User: A phenylalanine flanked by glutamates sits on a strand of the bacterial antitoxin HicB, beside a partly hydrophobic helix. What does a minibinder need to fit there?

The HicB target is: MNIAYSYTVEPQPEGGYLVQFVDLEEAFTEGETLEQAAFLAAEVLTGVLALRLERGEDVPPPSPAEGRPVAVPDAPVQAALLVRFAQQGKPLSELARAMGTSWPAAQRLTRPGNPTLKQLERAAAALGKRLVLALE

The starting binder is: GSEIDRIFARMREALEREDFKAVVRLARKALKHPRRFLDFLREQIEKFEGKAQTVAEVLYMFTERALQ

Expert: Every structure and binding outcome here comes from a predictive model, and none is measured in an assay. The starting binder has no reliable placement on HicB.

User: What does Phe62→Met do in the binder's fourth helix?

Expert: It is predicted to strengthen binding, and this variant becomes the working design. The binder now takes a defined position, with Met62 against target Phe28 and Thr29. A flexible hydrophobic chain may fit where a rigid ring cannot.

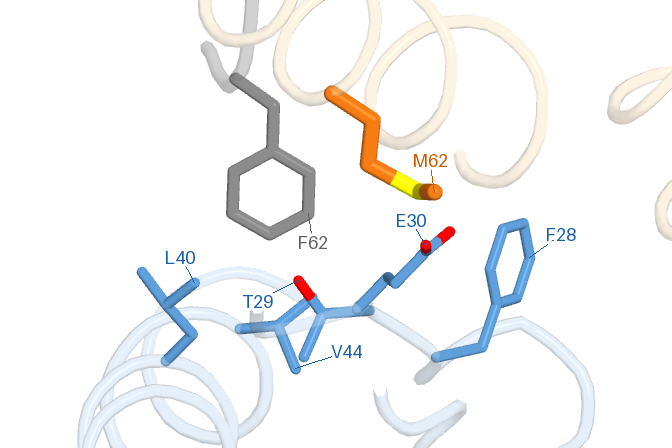
Phe62→Met, with the old side chain gray, the new one orange, and target residues including Phe28, Thr29 and Val44 blue. Throughout, dashed lines are the polar contacts of just the one model drawn; only those that persist from model to model count as bonds in the text.

User: And Arg17→Lys/Met61→Gln?

Expert: Predicted affinity decreases, so neither substitution is kept. Binder position 17, in the first helix, makes no lasting contact either way. Gln61 grazes target Gly47 and Leu51, which Met61 does not, and the binder shifts, losing the salt bridge from its Arg28 to target Glu14. A polar amide may suit that nonpolar patch poorly, though its effect is not isolated.

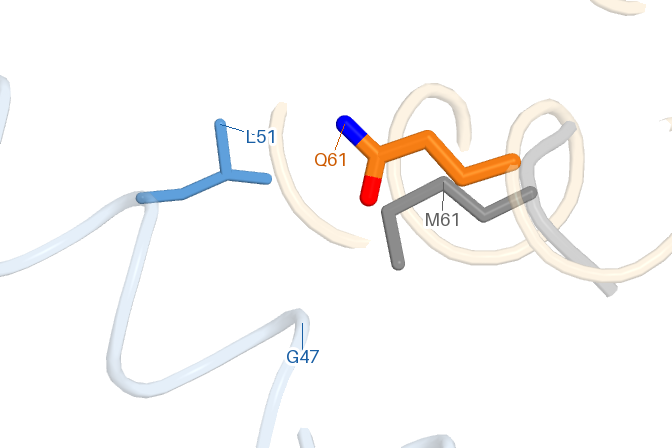
Met61→Gln near target Gly47 and Leu51, with the old binder overlaid on the new pose.

User: What about Phe37→Leu in the third helix?

Expert: The modelled interaction is about as strong as before, and the working design keeps Phe37. Neither side chain steadily touches HicB. The binder shifts, its Val24 trading target Leu18 for Thr29, with no net benefit.

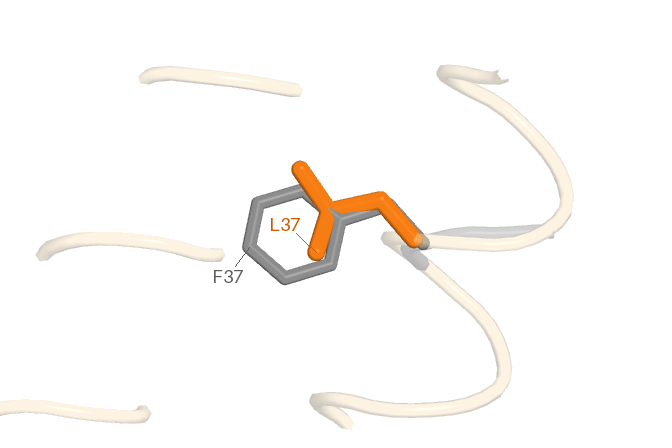
Phe37→Leu, with the old binder overlaid on the new pose and no target residue close enough to draw.

User: How does Arg35→Glu/Lys47→Arg/Val55→Ile/Glu57→Gln fare?

Expert: Predicted affinity increases, and all four substitutions carry forward. Binder positions 35 and 47 stay off the interface. In the fourth helix, Val55 touches target Glu26 and Phe28, whereas Ile55 rests on Phe28 alone. Glu57 only brushes target Leu51 and Arg55, while Gln57 packs against the leucine and hydrogen-bonds to the arginine. The pose also shifts, bringing binder Phe20 onto target Phe28. Better packing is a plausible cause, but no single substitution can take the credit.

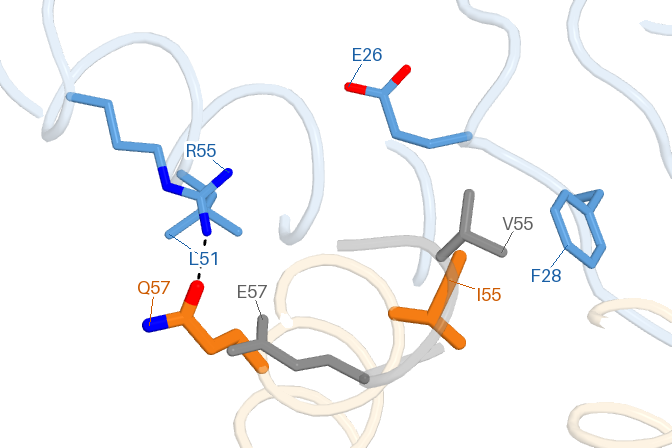
Val55→Ile/Glu57→Gln with target Glu26, Phe28, Leu51 and Arg55.

User: What happens with Arg17→Lys/Ile55→Val?

Expert: The modelled interaction gets weaker, and the pair is dropped. Binder position 17 still has no steady partner. Val55 touches target Glu26 as well as Phe28, and the salt bridge from binder Arg65 to target Asp74 disappears. The shorter side chain may cover the ring less well.

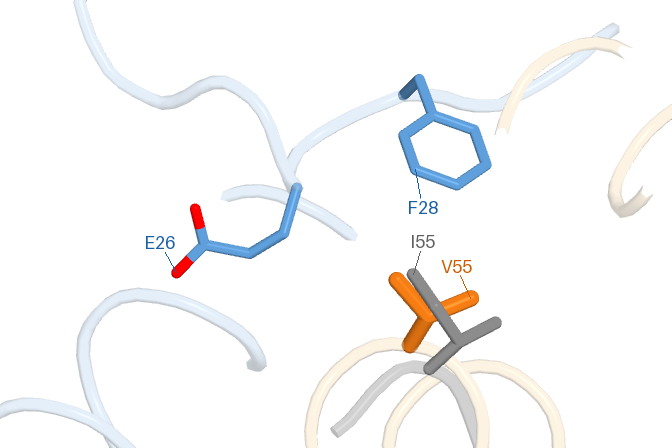
Ile55→Val beside target Glu26 and Phe28.

User: And Glu49→Pro/Leu59→Gln?

Expert: The calculation favors this pair, and both join the working design. Neither binder position steadily contacts HicB before or after, so contacts do not explain the gain. Proline might stiffen the loop leading into the fourth helix, but that is conjecture.

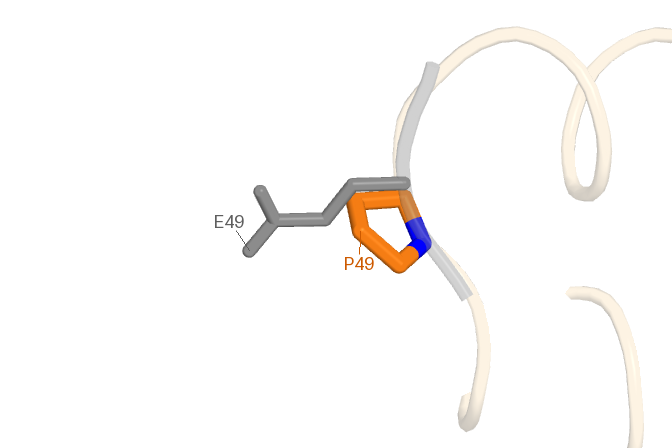
Glu49→Pro, with no target residue near enough to draw.

User: What does Lys51→Gly do?

Expert: It is predicted to weaken binding greatly, so Lys51 stays. This binder lysine forms a salt bridge with target Glu25, and with glycine the binder has no dependable pose. Glycine removes the charge pairing and may also loosen the fourth helix.

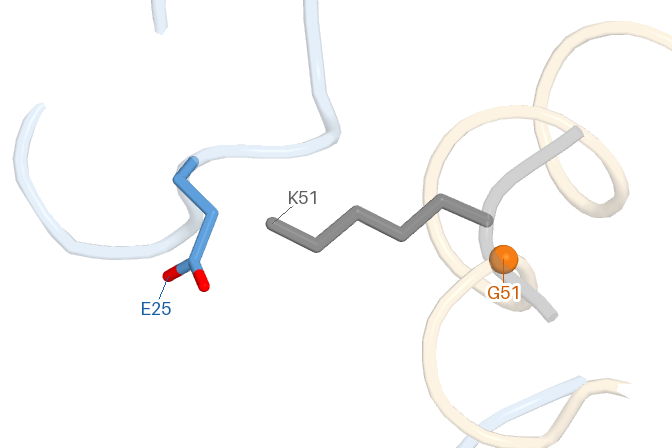
Lys51→Gly beside target Glu25.

User: How about Lys21→Phe/Thr54→Tyr?

Expert: Predicted affinity falls sharply, and the working design stands. Binder Lys21, in the second helix, lies against target Leu18, while Thr54 touches target Glu26 and hydrogen-bonds to target Arg55. With both aromatics, the placement becomes uncertain. Crowding or the loss of that hydrogen bond could be responsible.

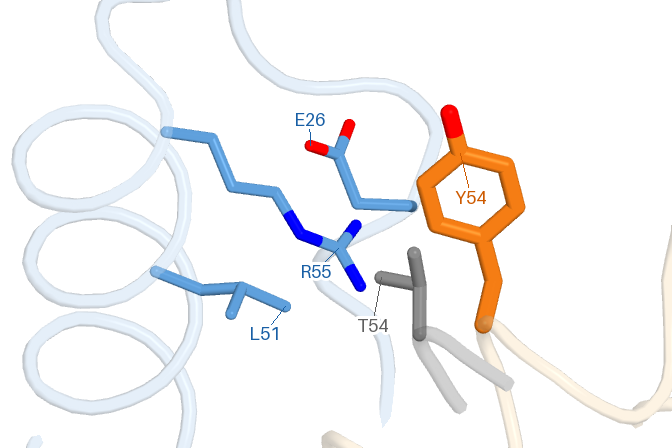
Thr54→Tyr with target Glu26, Leu51 and Arg55.

User: What about Ile55→Val alone?

Expert: The calculation strongly disfavors it, and Ile55 remains. Valine again adds target Glu26 to the Phe28 contact, while binder Arg25 loses its salt bridges to target Glu14 and Glu30. Isoleucine's extra carbon seems to help seat the binder, so touching more residues need not mean a better fit.

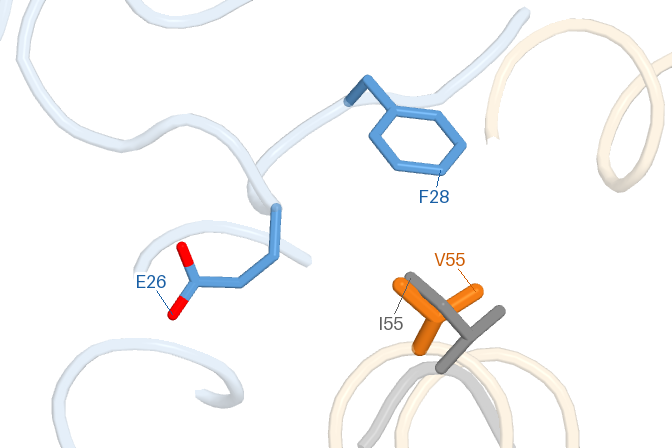
Ile55→Val with target Glu26 and Phe28.

User: And Ile55→Val/Met62→Phe?

Expert: The modelled interaction gets much weaker, so both are discarded. In the working design, Met62 now lies against target Glu43 and Val44, and phenylalanine reaches the same pair. Val55 again touches target Glu26 and Phe28, and binder Arg25 loses the same salt bridges. Since valine alone is costly, the ring's share is unclear.

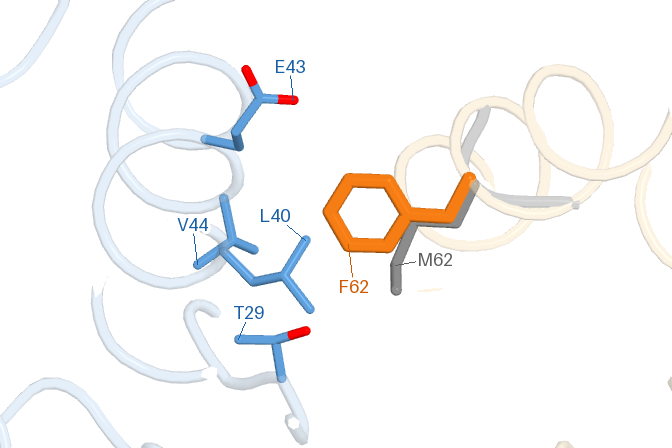
Met62→Phe near target Glu43 and Val44, with the old binder overlaid on the new pose.

User: What comes of Gln57→Tyr/Met62→Ile?

Expert: A large decrease in predicted affinity follows, and neither is adopted. Tyr57 keeps the contact with target Leu51 but lacks glutamine's hydrogen bond to target Arg55. Ile62 still meets target Glu43 and Val44. Either the missing bond or isoleucine's branched shape could account for the drop.

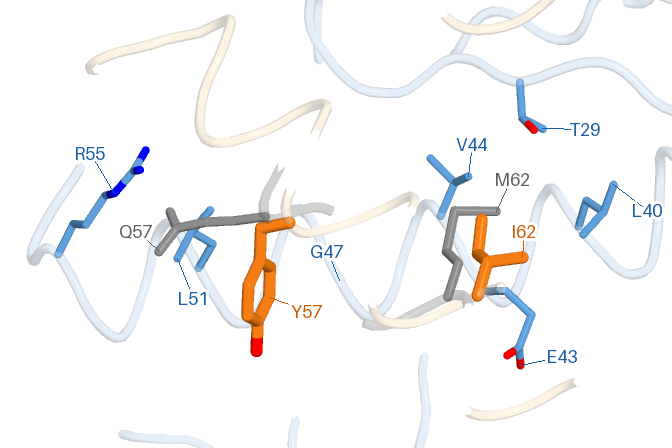
Gln57→Tyr/Met62→Ile with target residues including Glu43, Val44, Leu51 and Arg55.

User: And Gln57→Glu/Met62→Phe?

Expert: This variant is predicted to bind far more weakly and is set aside. Restoring these starting residues leaves no trustworthy pose, so there are no new contacts to read. Glutamate could in principle pair with target Arg55, but that possibility does not rescue the combination.

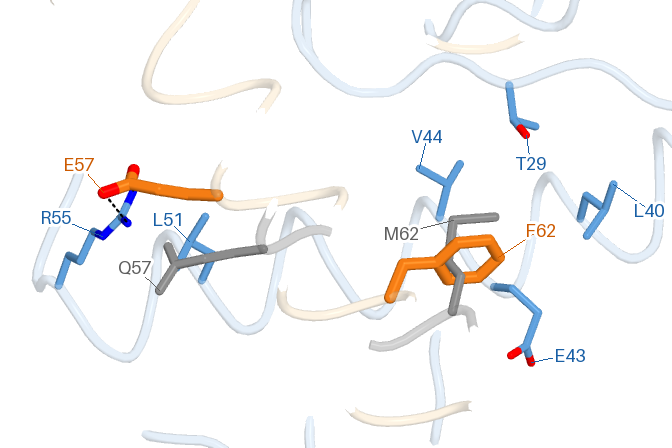
Gln57→Glu/Met62→Phe with target residues including Glu43, Val44, Leu51 and Arg55.

User: What about smaller side chains, Gln57→Ala/Met62→Val?

Expert: They are heavily disfavored by the calculation, so Gln57 and Met62 stay. The binder again cannot be placed reliably. Alanine cannot make glutamine's hydrogen bond to target Arg55, and valine may be too short to reach target Glu43 and Val44.

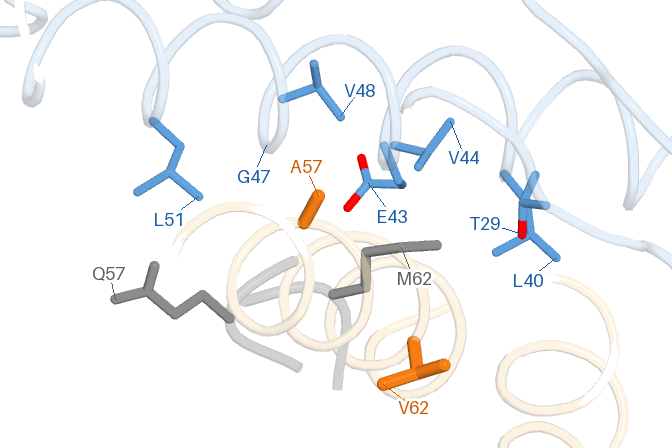
Gln57→Ala/Met62→Val overlaid on the earlier design's pose, near target Glu43, Val44 and Leu51.

User: How does Phe8→Leu/Phe37→Leu do?

Expert: The modelled interaction gets stronger, and both substitutions are kept. These positions, in the binder's first and third helices, have no steady contact with HicB in either form. Elsewhere, binder Arg28 exchanges its salt bridge with target Glu30 for hydrogen bonds to that residue's backbone and to target Gln36. The effect is presumably indirect. Phe37→Leu alone is neutral in an earlier background, which does not establish its role here.

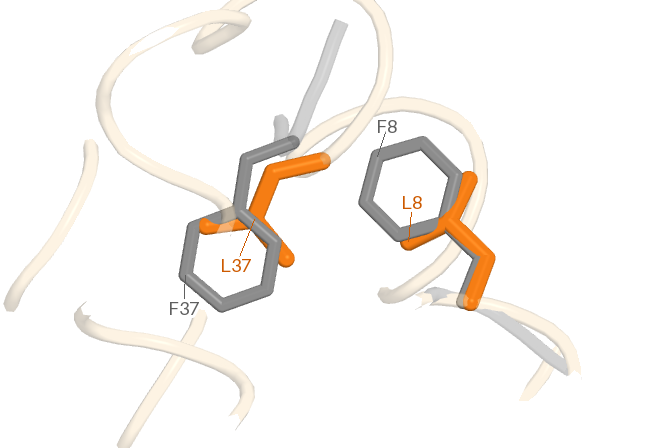
Phe8→Leu/Phe37→Leu, with no target residue within drawing range.

User: And Leu31→Ser in the second helix?

Expert: Predicted affinity rises, and Ser31 enters the working design. Neither leucine nor serine holds a contact with HicB. Binder Met62 picks up packing against target Glu43, while binder Arg28 loses its new hydrogen bonds. The contacts offer no clear explanation.

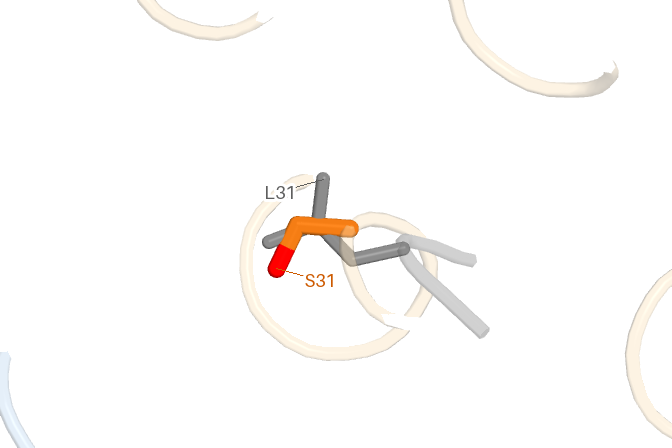
Leu31→Ser, with no target residue close enough to show.

User: What does Met62→Ile do by itself?

Expert: It is predicted to weaken binding severely, and Met62 is retained. Methionine rests on target Glu43 and Val44, whereas isoleucine leaves the binder without a settled position. Both are hydrophobic and similar in size, which suggests that methionine's unbranched reach is what matters.

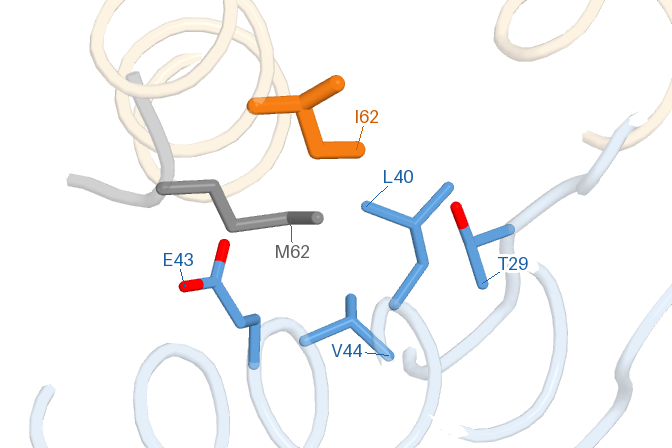
Met62→Ile with target Thr29, Leu40, Glu43 and Val44.

User: And Val24→Tyr/Ile55→Tyr?

Expert: Predicted affinity drops steeply, so neither is kept. Binder Val24, in the second helix, sits on target Phe28 and Thr29. Tyr24 keeps those contacts and adds target Glu30, including a hydrogen bond to its backbone. Tyr55 touches target Glu26 as well as Phe28. Despite the added contacts, the rings may be too bulky for a close fit against this strand.

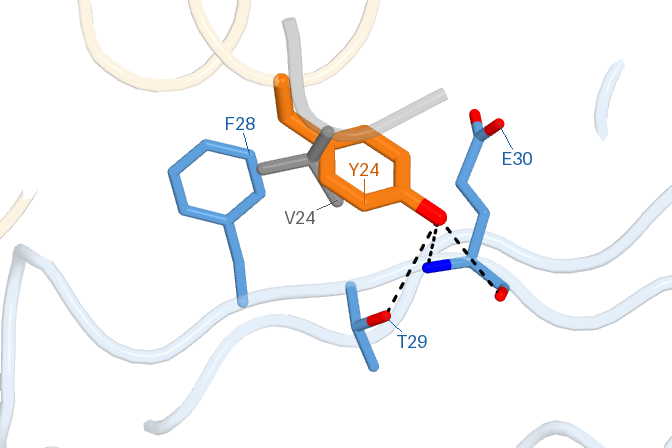
Val24→Tyr with target Phe28, Thr29 and Glu30.

User: Which design comes out best overall?

Expert: The design carrying Phe8→Leu/Leu31→Ser/Arg35→Glu/Phe37→Leu/Lys47→Arg/Glu49→Pro/Val55→Ile/Glu57→Gln/Leu59→Gln/Phe62→Met is predicted to bind far better than the start, with a confidently modelled interface.

Its sequence is: GSEIDRILARMREALEREDFKAVVRLARKASKHPERLLDFLREQIERFPGKAQTIAQVQYMMTERALQ

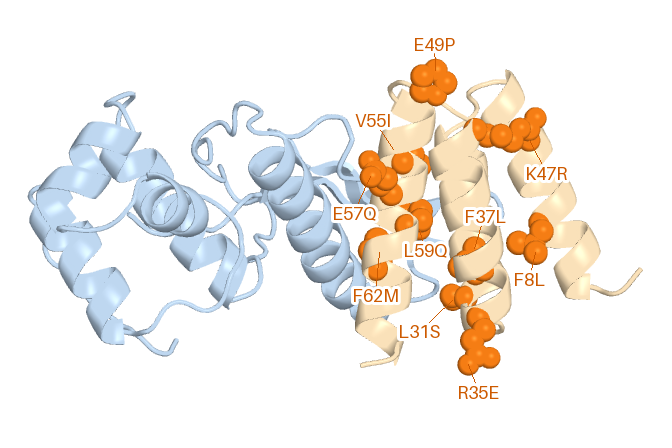
The final complex, with the target pale blue, the binder pale orange, and side chains that differ from the start as orange spheres.

User: So what does HicB want from a binder?

Expert: The predictions favor a hydrophobic center supplied by the binder's second and fourth helices. Binder Phe20, Val24 and Ile55 gather on target Phe28. Along the target helix, binder Gln57 meets Leu51, Val58 meets Val48, Met61 meets Gly47, and Met62 meets Glu43 and Val44.

Around that center, they favor positive side chains facing the target's acids: binder Lys51 with target Glu25, binder Arg25 with target Glu30, and binder Arg65 with target Glu43 and Asp74. Binder Thr54 adds a hydrogen bond to target Arg55.

Single substitutions give the clearest support for lysine at binder position 51, isoleucine at 55 and flexible methionine at 62. The predictions argue against glycine at 51, valine at 55, and isoleucine or phenylalanine at 62. From combined substitutions only, they also disfavor replacing Gln57, putting glutamine at 61, or adding aromatic bulk at 21, 24, 54 and 55.